# Side-chain replacements in a minibinder against the GSU1016 RCK C-terminal domain

An arginine carried on a β-strand stood out in the target site, which mixed charged residues with threonines, aromatic rings and exposed backbone. The target was the RCK C-terminal domain of GSU1016, an uncharacterized transporter from Geobacter sulfurreducens, and the binder was a 74-residue minibinder.

Target sequence: VSEEEITVDRSEYDYRRIFVSNPRVAGRQLGELNLFENYGATVTRVRRGDDDFLPHDDMVLELGDRVRVVTHRDHMAEVTAFFGD

Starting binder sequence: HPDDRIRRITINLRARNEGGGWDDITATLEIPESLLRRSKGELHRAALDQIRRQAKNPDQYEAFAHALVIYAQQ

A model of the two together, with the target as the first chain:
């Protein structure tokens, strides 16, 4: 077993709560969006109405869902545009 | 076989608090070396699964997975 330690200053990473307003995103499974591969982005929470859900790849997004997204600040505008707002 | 060895990686995330000090949180991941060579998505999913089992703060635990993927690409 190899042991390693890394330390990360998370100041360059940011989060944003984004409504799913793009109809091309709605109806798709979260895992098929390839957000990490395309944007280095991760959805950490999905809110639907008053309910919070932990995301998983099989989860189908719907218009009006709010997603909390974490990514490097340089990619946040692209991710926001992807979801439609 | 080196590709089958388990890497134990401790990730320390630091953030400035309002008092000018640091708030640190940590997670320890056990990652097969062969997984470090797979796609970013596979590594990210594996890291996320382990982090979630450690009951870490949901708002921050995705940064641990990002840190691992960034580390593996170096």
């Amino acid at each position: 077993v190899s042991e390693e330690e890394i330390t990360v200053d998370r100041s360059e990473y940011d989060y944003r709560r984004i409504f799913v307003s793009n109809p091309r995103v709605a109806g798709r499974q979260l895992g098929e969006l390839n957000l990490f591969e395309n944007y280095g982005a991760t959805v950490t929470r999905v809110r639907r109405g008053d309910d919070d859900f932990l995301p998983h790849d099989d989860m189908v997004l719907e218009l009006g869902d709010r997603v909390r997204v974490v990514t490097h600040r340089d990619h946040m505008a692209e991710v926001t545009a992807f979801f439609g707002d | 076989h080196p590709d089958d060895r388990i890497r134990r990686i401790t990730i320390n995330l630091r953030a400035r608090n309002e008092g000018g000090g640091w708030d640190d949180i940590t997670a320890t991941l056990e990652i097969p070396e062969s997984l470090l060579r797979r796609s970013k998505g596979e590594l990210h999913r594996a890291a996320l699964d382990q982090i979630r089992r450690q009951a870490k703060n949901p708002d921050q635990y995705e940064a641990f997975a990002h840190a691992l993927v960034i580390y593996a690409q170096q």

A script chose the replacements and applied them to the running best, which was initially the starting binder. All structures, and all gains, losses and neutral effects, were computational estimates rather than measurements.

1. The first design carried V69N in helix 3 of the binder. The starting binder could not be placed reliably on the target, so Val69 had no assignable contacts. Judged against the running best, V69N conferred greatly improved predicted binding and was carried forward. Asn69 formed hydrogen bonds with target Thr42 and the backbone of target Gly40, and lay against target Thr42 and Val70. An amide can pair with polar groups where valine cannot, which may have helped settle the helix in a defined position.

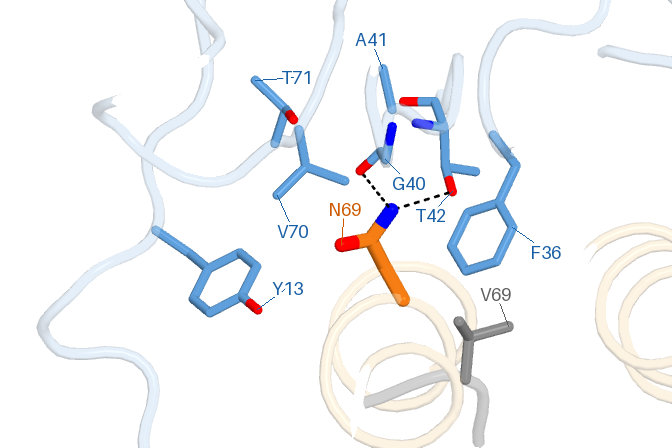
V69N with the old binder laid onto the new pose, showing the old side chain in gray, the new one in orange and target residues, including Gly40, Thr42 and Val70, in blue. Throughout, dashed lines are the polar contacts of just the one model drawn; the text counts only contacts that most of the models share.

2. H66M replaced a helix 3 histidine that had touched target Arg10, Tyr15 and Val70 and hydrogen-bonded to that tyrosine. With H66M in place, the binder was predicted to roughly match the running best, which was retained. Met66 contacted only target Val70, and binder Glu62 also lost contact with target Tyr15. The histidine's polar interaction therefore seemed dispensable.

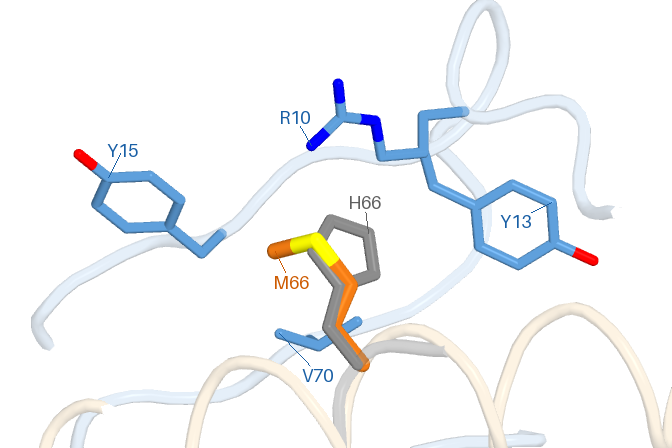
H66M beside target Arg10, Tyr13, Tyr15 and Val70.

3. This design combined I9L in strand 1 with I70Q in helix 3. Ile9 had grazed target Glu4 and Ile6, while Ile70 had rested against target Val8, Arg10 and Tyr13. Compared with the running best, the pair produced about equivalent modelled binding and was not adopted. Leu9 met target Glu4, and Gln70 kept only target Tyr13. Binder Asn12 gained backbone hydrogen bonds with target Ile6 and Val8, and this longer strand pairing may have offset the reduced packing at position 70.

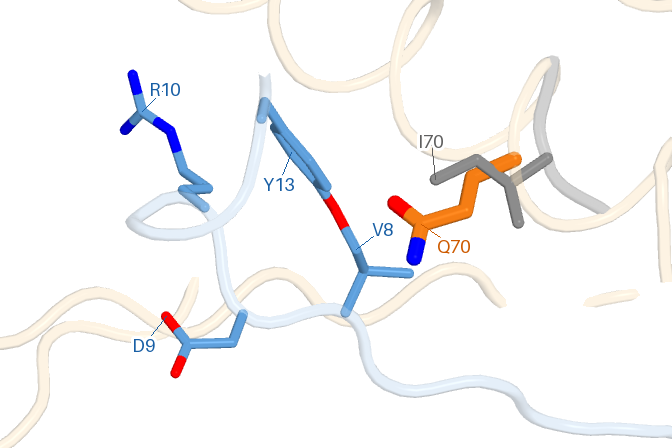
I70Q with target Val8, Asp9, Arg10 and Tyr13.

4. N69I exchanged the asparagine that had hydrogen-bonded to target Gly40 and Thr42 for a branched hydrocarbon. The computed comparison with the running best came out far worse, and Asn69 stayed. Ile69 touched target Tyr13, Thr42 and Val70 but made no hydrogen bonds, and binder Leu48 lost contact with target Thr42. In this background, added nonpolar bulk apparently could not substitute for the amide at a partly polar patch.

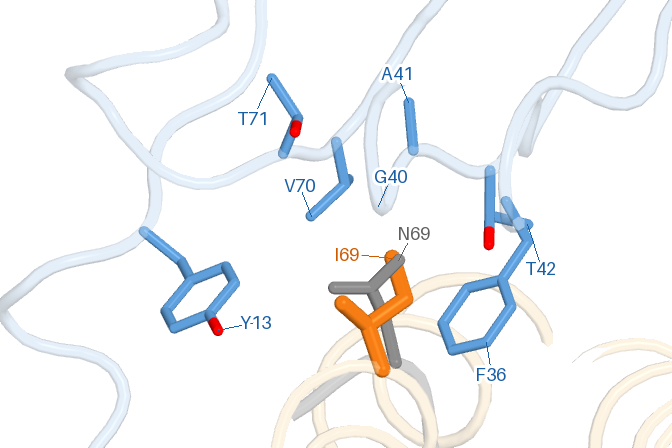
N69I among target Tyr13, Phe36, Gly40, Thr42 and Val70.

5. I70V shortened the helix 3 side chain that had lain against target Val8, Arg10 and Tyr13. According to the prediction, the variant bound about as well as the running best, and it was not kept. The valine reached the same target residues, suggesting that isoleucine's extra carbon was not needed. Salt bridges from binder Arg8 to target Glu3 and from binder Arg45 to target Asp57 disappeared without evident net cost.

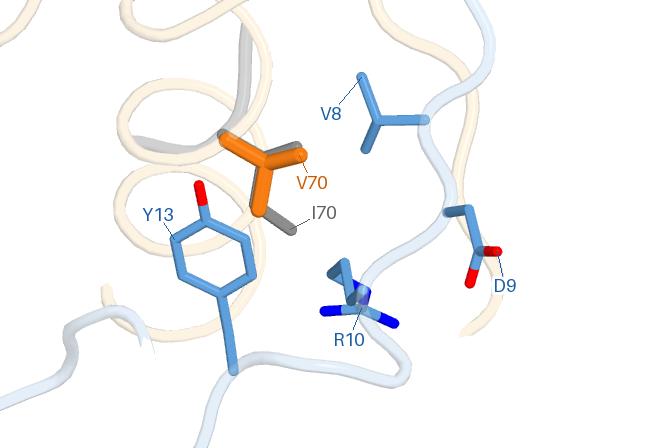
I70V next to target Val8, Asp9, Arg10 and Tyr13.

6. A72V and Q73N were introduced together at the end of helix 3. Both original residues had touched target Phe36, and Gln73 had also contacted target Tyr13 and Gly40, hydrogen-bonding to the glycine backbone. The replacements greatly boosted predicted affinity, and the design became the running best. Val72 remained on target Phe36, while Asn73 kept both aromatic contacts and the backbone hydrogen bond. Nearby, binder Asn69 and Gln74 gained hydrogen bonds to the backbones of target Val70 and Asp9, respectively. A larger nonpolar group beside a shorter amide may have seated the helix end better, although neither replacement was tested alone.

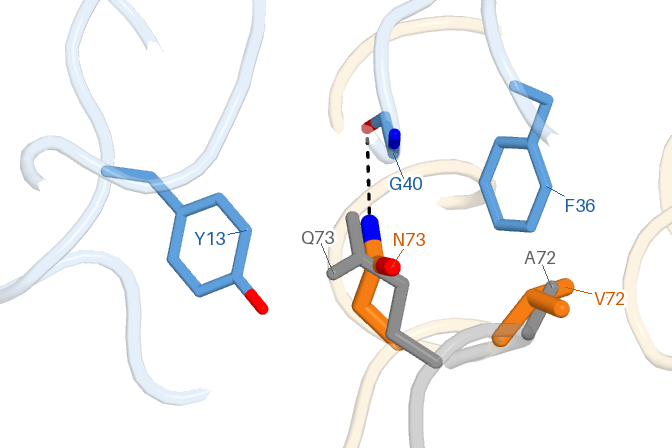
A72V and Q73N with target Tyr13, Phe36 and Gly40.

7. P58Q and Y71W altered opposite ends of helix 3. Pro58 had made marginal contact with target Arg45 and Leu54, while Tyr71 had touched target Glu4 and Ile6 and hydrogen-bonded to the glutamate. Judged against the running best, the pair conferred slightly diminished predicted binding and was dropped. Gln58 hydrogen-bonded to target Arg45 and the backbone of target Asp52 and reached target Phe53, whereas Trp71 kept only target Ile6. Losing the tyrosine hydroxyl, along with hydrogen bonds to target Ser2 elsewhere, may have narrowly outweighed the new contacts.

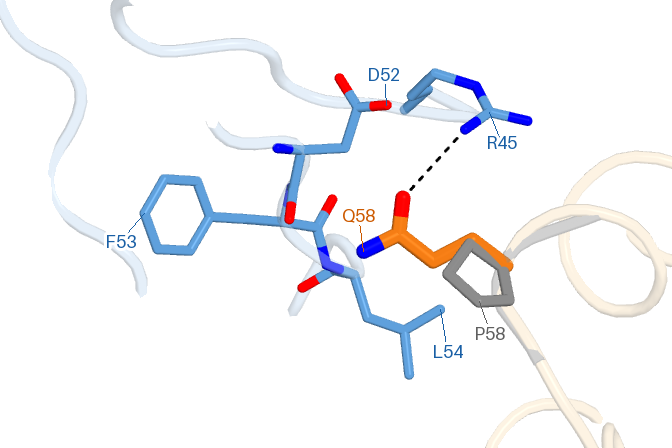
P58Q near target Arg45, Asp52, Phe53 and Leu54.

8. This design paired N12H in strand 1 with I70E. Asn12 had hydrogen-bonded to target Glu5, and Ile70 had covered target Val8, Arg10 and Tyr13. With both in place, the binder was predicted to underperform the running best, so neither was kept. His12 touched target Glu5 and Thr7 and paired through its backbone with target Ile6 and Val8. Glu70 found no stable partner, despite the nearby target Arg10. Lost nonpolar packing was a plausible cause, but the effects of the replacements could not be separated.

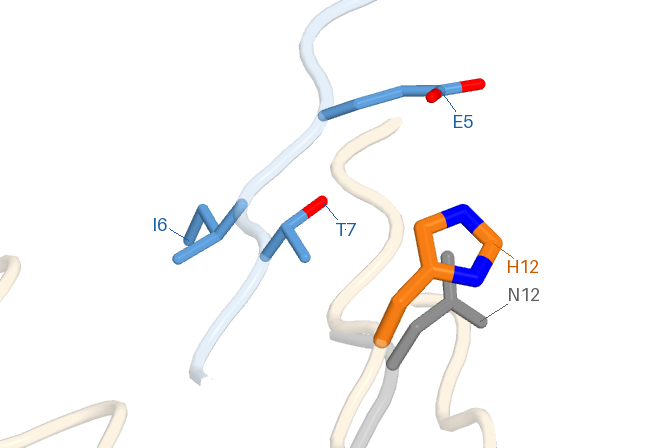
N12H alongside target Glu5, Ile6 and Thr7.

9. P58L replaced the helix 3 proline that had only brushed target Arg45 and Leu54. Compared with the running best, it produced looser modelled binding and was set aside. Leu58 lay against target Asp52 and Leu54, while distant contacts shifted: binder Arg7 and Glu33 lost hydrogen bonds to target Ser2, and binder Ile11 traded target Ile6 for Val8. The local contacts did not explain the decline.

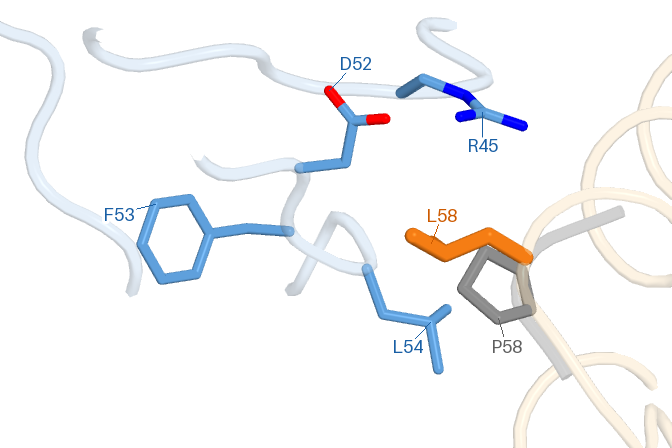
P58L with target Arg45, Asp52, Phe53 and Leu54.

10. I9T in strand 1 accompanied R52Y in helix 2. Ile9 had scarcely reached target Glu4 and Ile6, whereas Arg52 had lain along target Leu54 and His56 and hydrogen-bonded to the backbone of target Pro55. With the running best as reference, computed binding was far worse, and the design was discarded. Thr9 contacted target Glu4 and Ile6, but Tyr52 retained only target Leu54. A rigid ring may have been unable to reproduce the arginine's reach and hydrogen bond, though a more polar residue at position 9 could also have contributed.

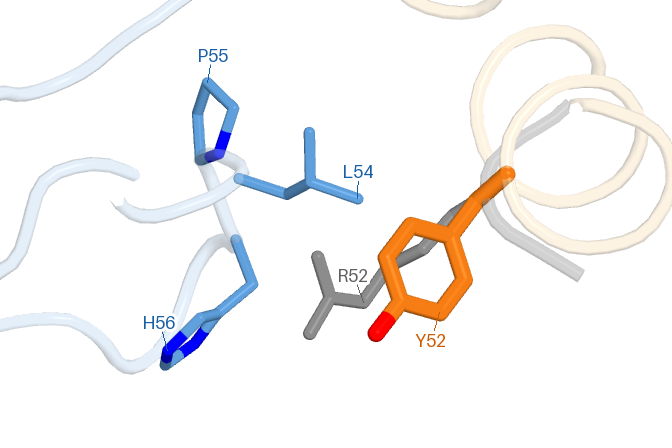
R52Y beside target Leu54, Pro55 and His56.

11. N12H was next combined with N69V. Asn12 had hydrogen-bonded to target Glu5, and Asn69 to target Thr42 and the backbones of target Gly40 and Val70. According to the prediction, this variant bound much like the running best, which remained in place. His12 made little contact, and Val69 sat against target Phe36, Ala41, Thr42 and Val70. That packing may have compensated for the missing hydrogen bonds. Because the poorly placed starting binder also had Val69, the need for an amide evidently depended on context, possibly on binder Val72, Asn73 or His12.

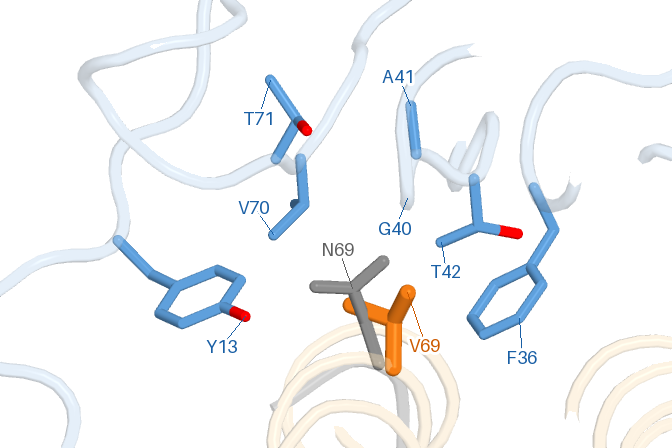
N69V among target Phe36, Gly40, Ala41, Thr42 and Val70.

12. D59E lengthened the acidic helix 3 residue that had formed a salt bridge with target Arg45. The replacement left predicted affinity essentially unchanged and was not carried forward. Glu59 preserved the salt bridge, probably because the flexible side chains could accommodate an extra methylene group.

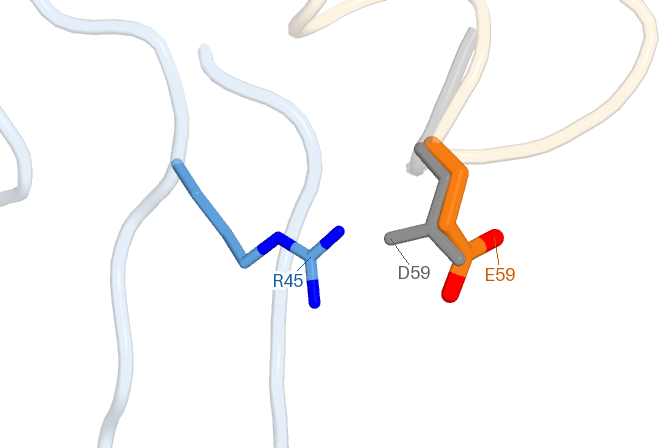
D59E opposite target Arg45.

13. H44Q in helix 2 was tested with N69A. His44 had touched target Phe36 and Thr42, both original residues had hydrogen-bonded to that threonine, and Asn69 had also engaged the target backbone. Judged against the running best, the pair conferred diminished predicted binding and was rejected. Gln44 kept the hydrogen bond and the aromatic contact, while Ala69 merely touched target Thr42 and Val70. Alanine offered neither asparagine's hydrogen bonds nor valine's broader packing, which may explain the loss, although H44Q could not be excluded as a cause.

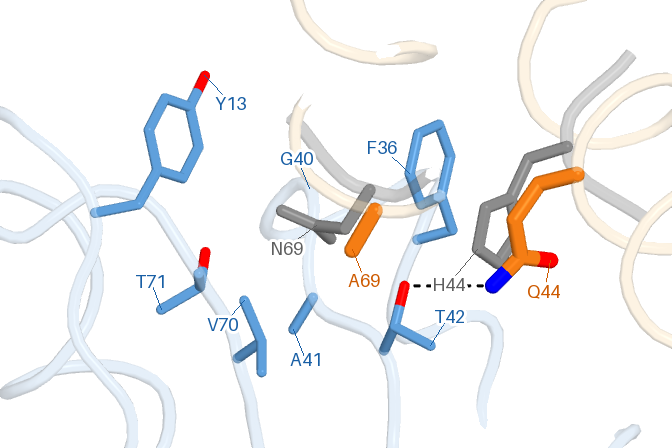
H44Q and N69A with target Phe36, Gly40, Thr42 and Val70.

14. This design joined L13V in strand 1 to P58L. Both original residues had sat at the fringe of the interface, Leu13 near target Arg10 and Pro58 near target Arg45 and Leu54. With the pair in place, the binder was predicted to outbind the running best and succeeded it. Val13 remained peripheral, while Leu58 spread across target Arg45, Asp52, Phe53 and Leu54. Only L13V distinguished this design from design 9, so it mattered when Leu58 was present, though its own contacts did not show why. It may have adjusted the binder's internal packing and let the leucine settle more fully.

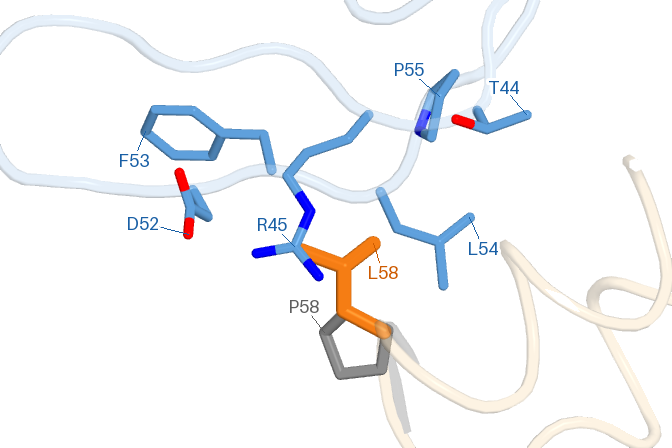
P58L amid target Thr44, Arg45, Asp52, Phe53, Leu54 and Pro55.

15. D59N removed the charge from the helix 3 aspartate that had been salt-bridged to target Arg45. Compared with the running best, it produced roughly equivalent modelled binding and was not adopted. Asn59 hydrogen-bonded to the same arginine. Together with D59E, this suggested that a polar partner sufficed here, with or without a charge.

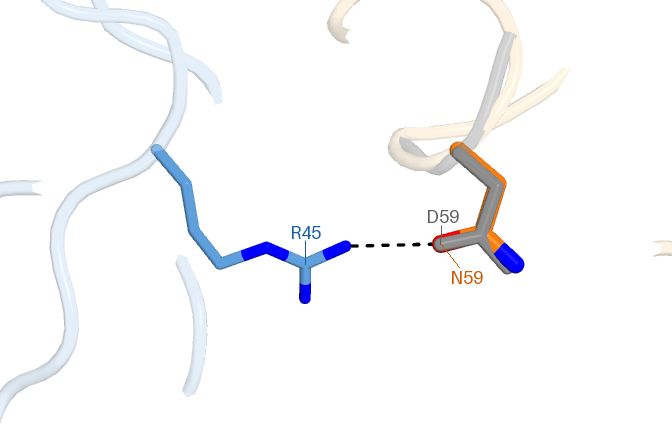
D59N next to target Arg45.

Design 14 was the best overall, carrying L13V, P58L, V69N, A72V and Q73N. It was predicted to bind far better than the starting binder, and its interface was modelled with confidence.

Final binder sequence: HPDDRIRRITINVRARNEGGGWDDITATLEIPESLLRRSKGELHRAALDQIRRQAKNLDQYEAFAHALNIYVNQ

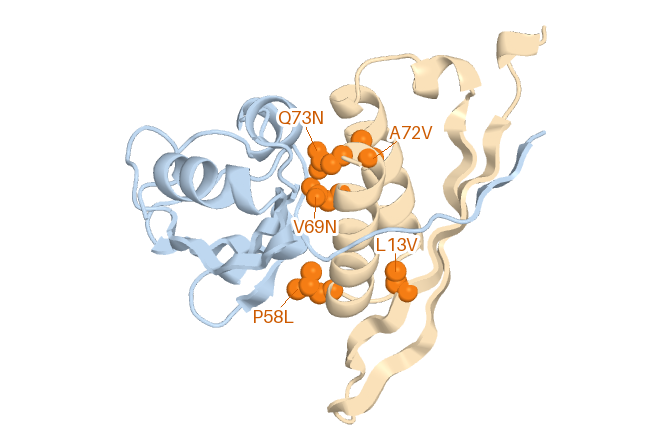
The whole final complex, with the target in pale blue, the binder in pale orange and side chains that differ from the start as orange spheres.

The predictions favored a binder that paired a strand with the target's N-terminal segment and laid helices across the adjoining surface. Binder Ile6, Arg8 and Thr10 supplied the backbone pairing, while binder Arg7 and Arg8 formed salt bridges with target Glu4 and Glu3. Binder Glu62 bridged target Arg45 and Arg68. None of these positions was varied, so their roles rested on the modelled structure alone.

The largest predicted gains lay toward the end of helix 3. There the predictions favored short amides at binder positions 69 and 73, able to hydrogen-bond around target Gly40 and Thr42, together with valine at 72 against target Phe36. Elsewhere they favored keeping arginine at binder position 52 and, more weakly, tyrosine at 71, although both inferences came from paired replacements. Binder position 59 accepted aspartate, glutamate or asparagine, position 66 accepted histidine or methionine, and position 70 accepted the uncharged residues tried.

The predictions disfavored isoleucine at binder position 69 and the designs containing Ala69, Glu70 or Tyr52. Other choices depended on the rest of the binder: Val69 was tolerated only in a later background, and Leu58 was favored only alongside Val13.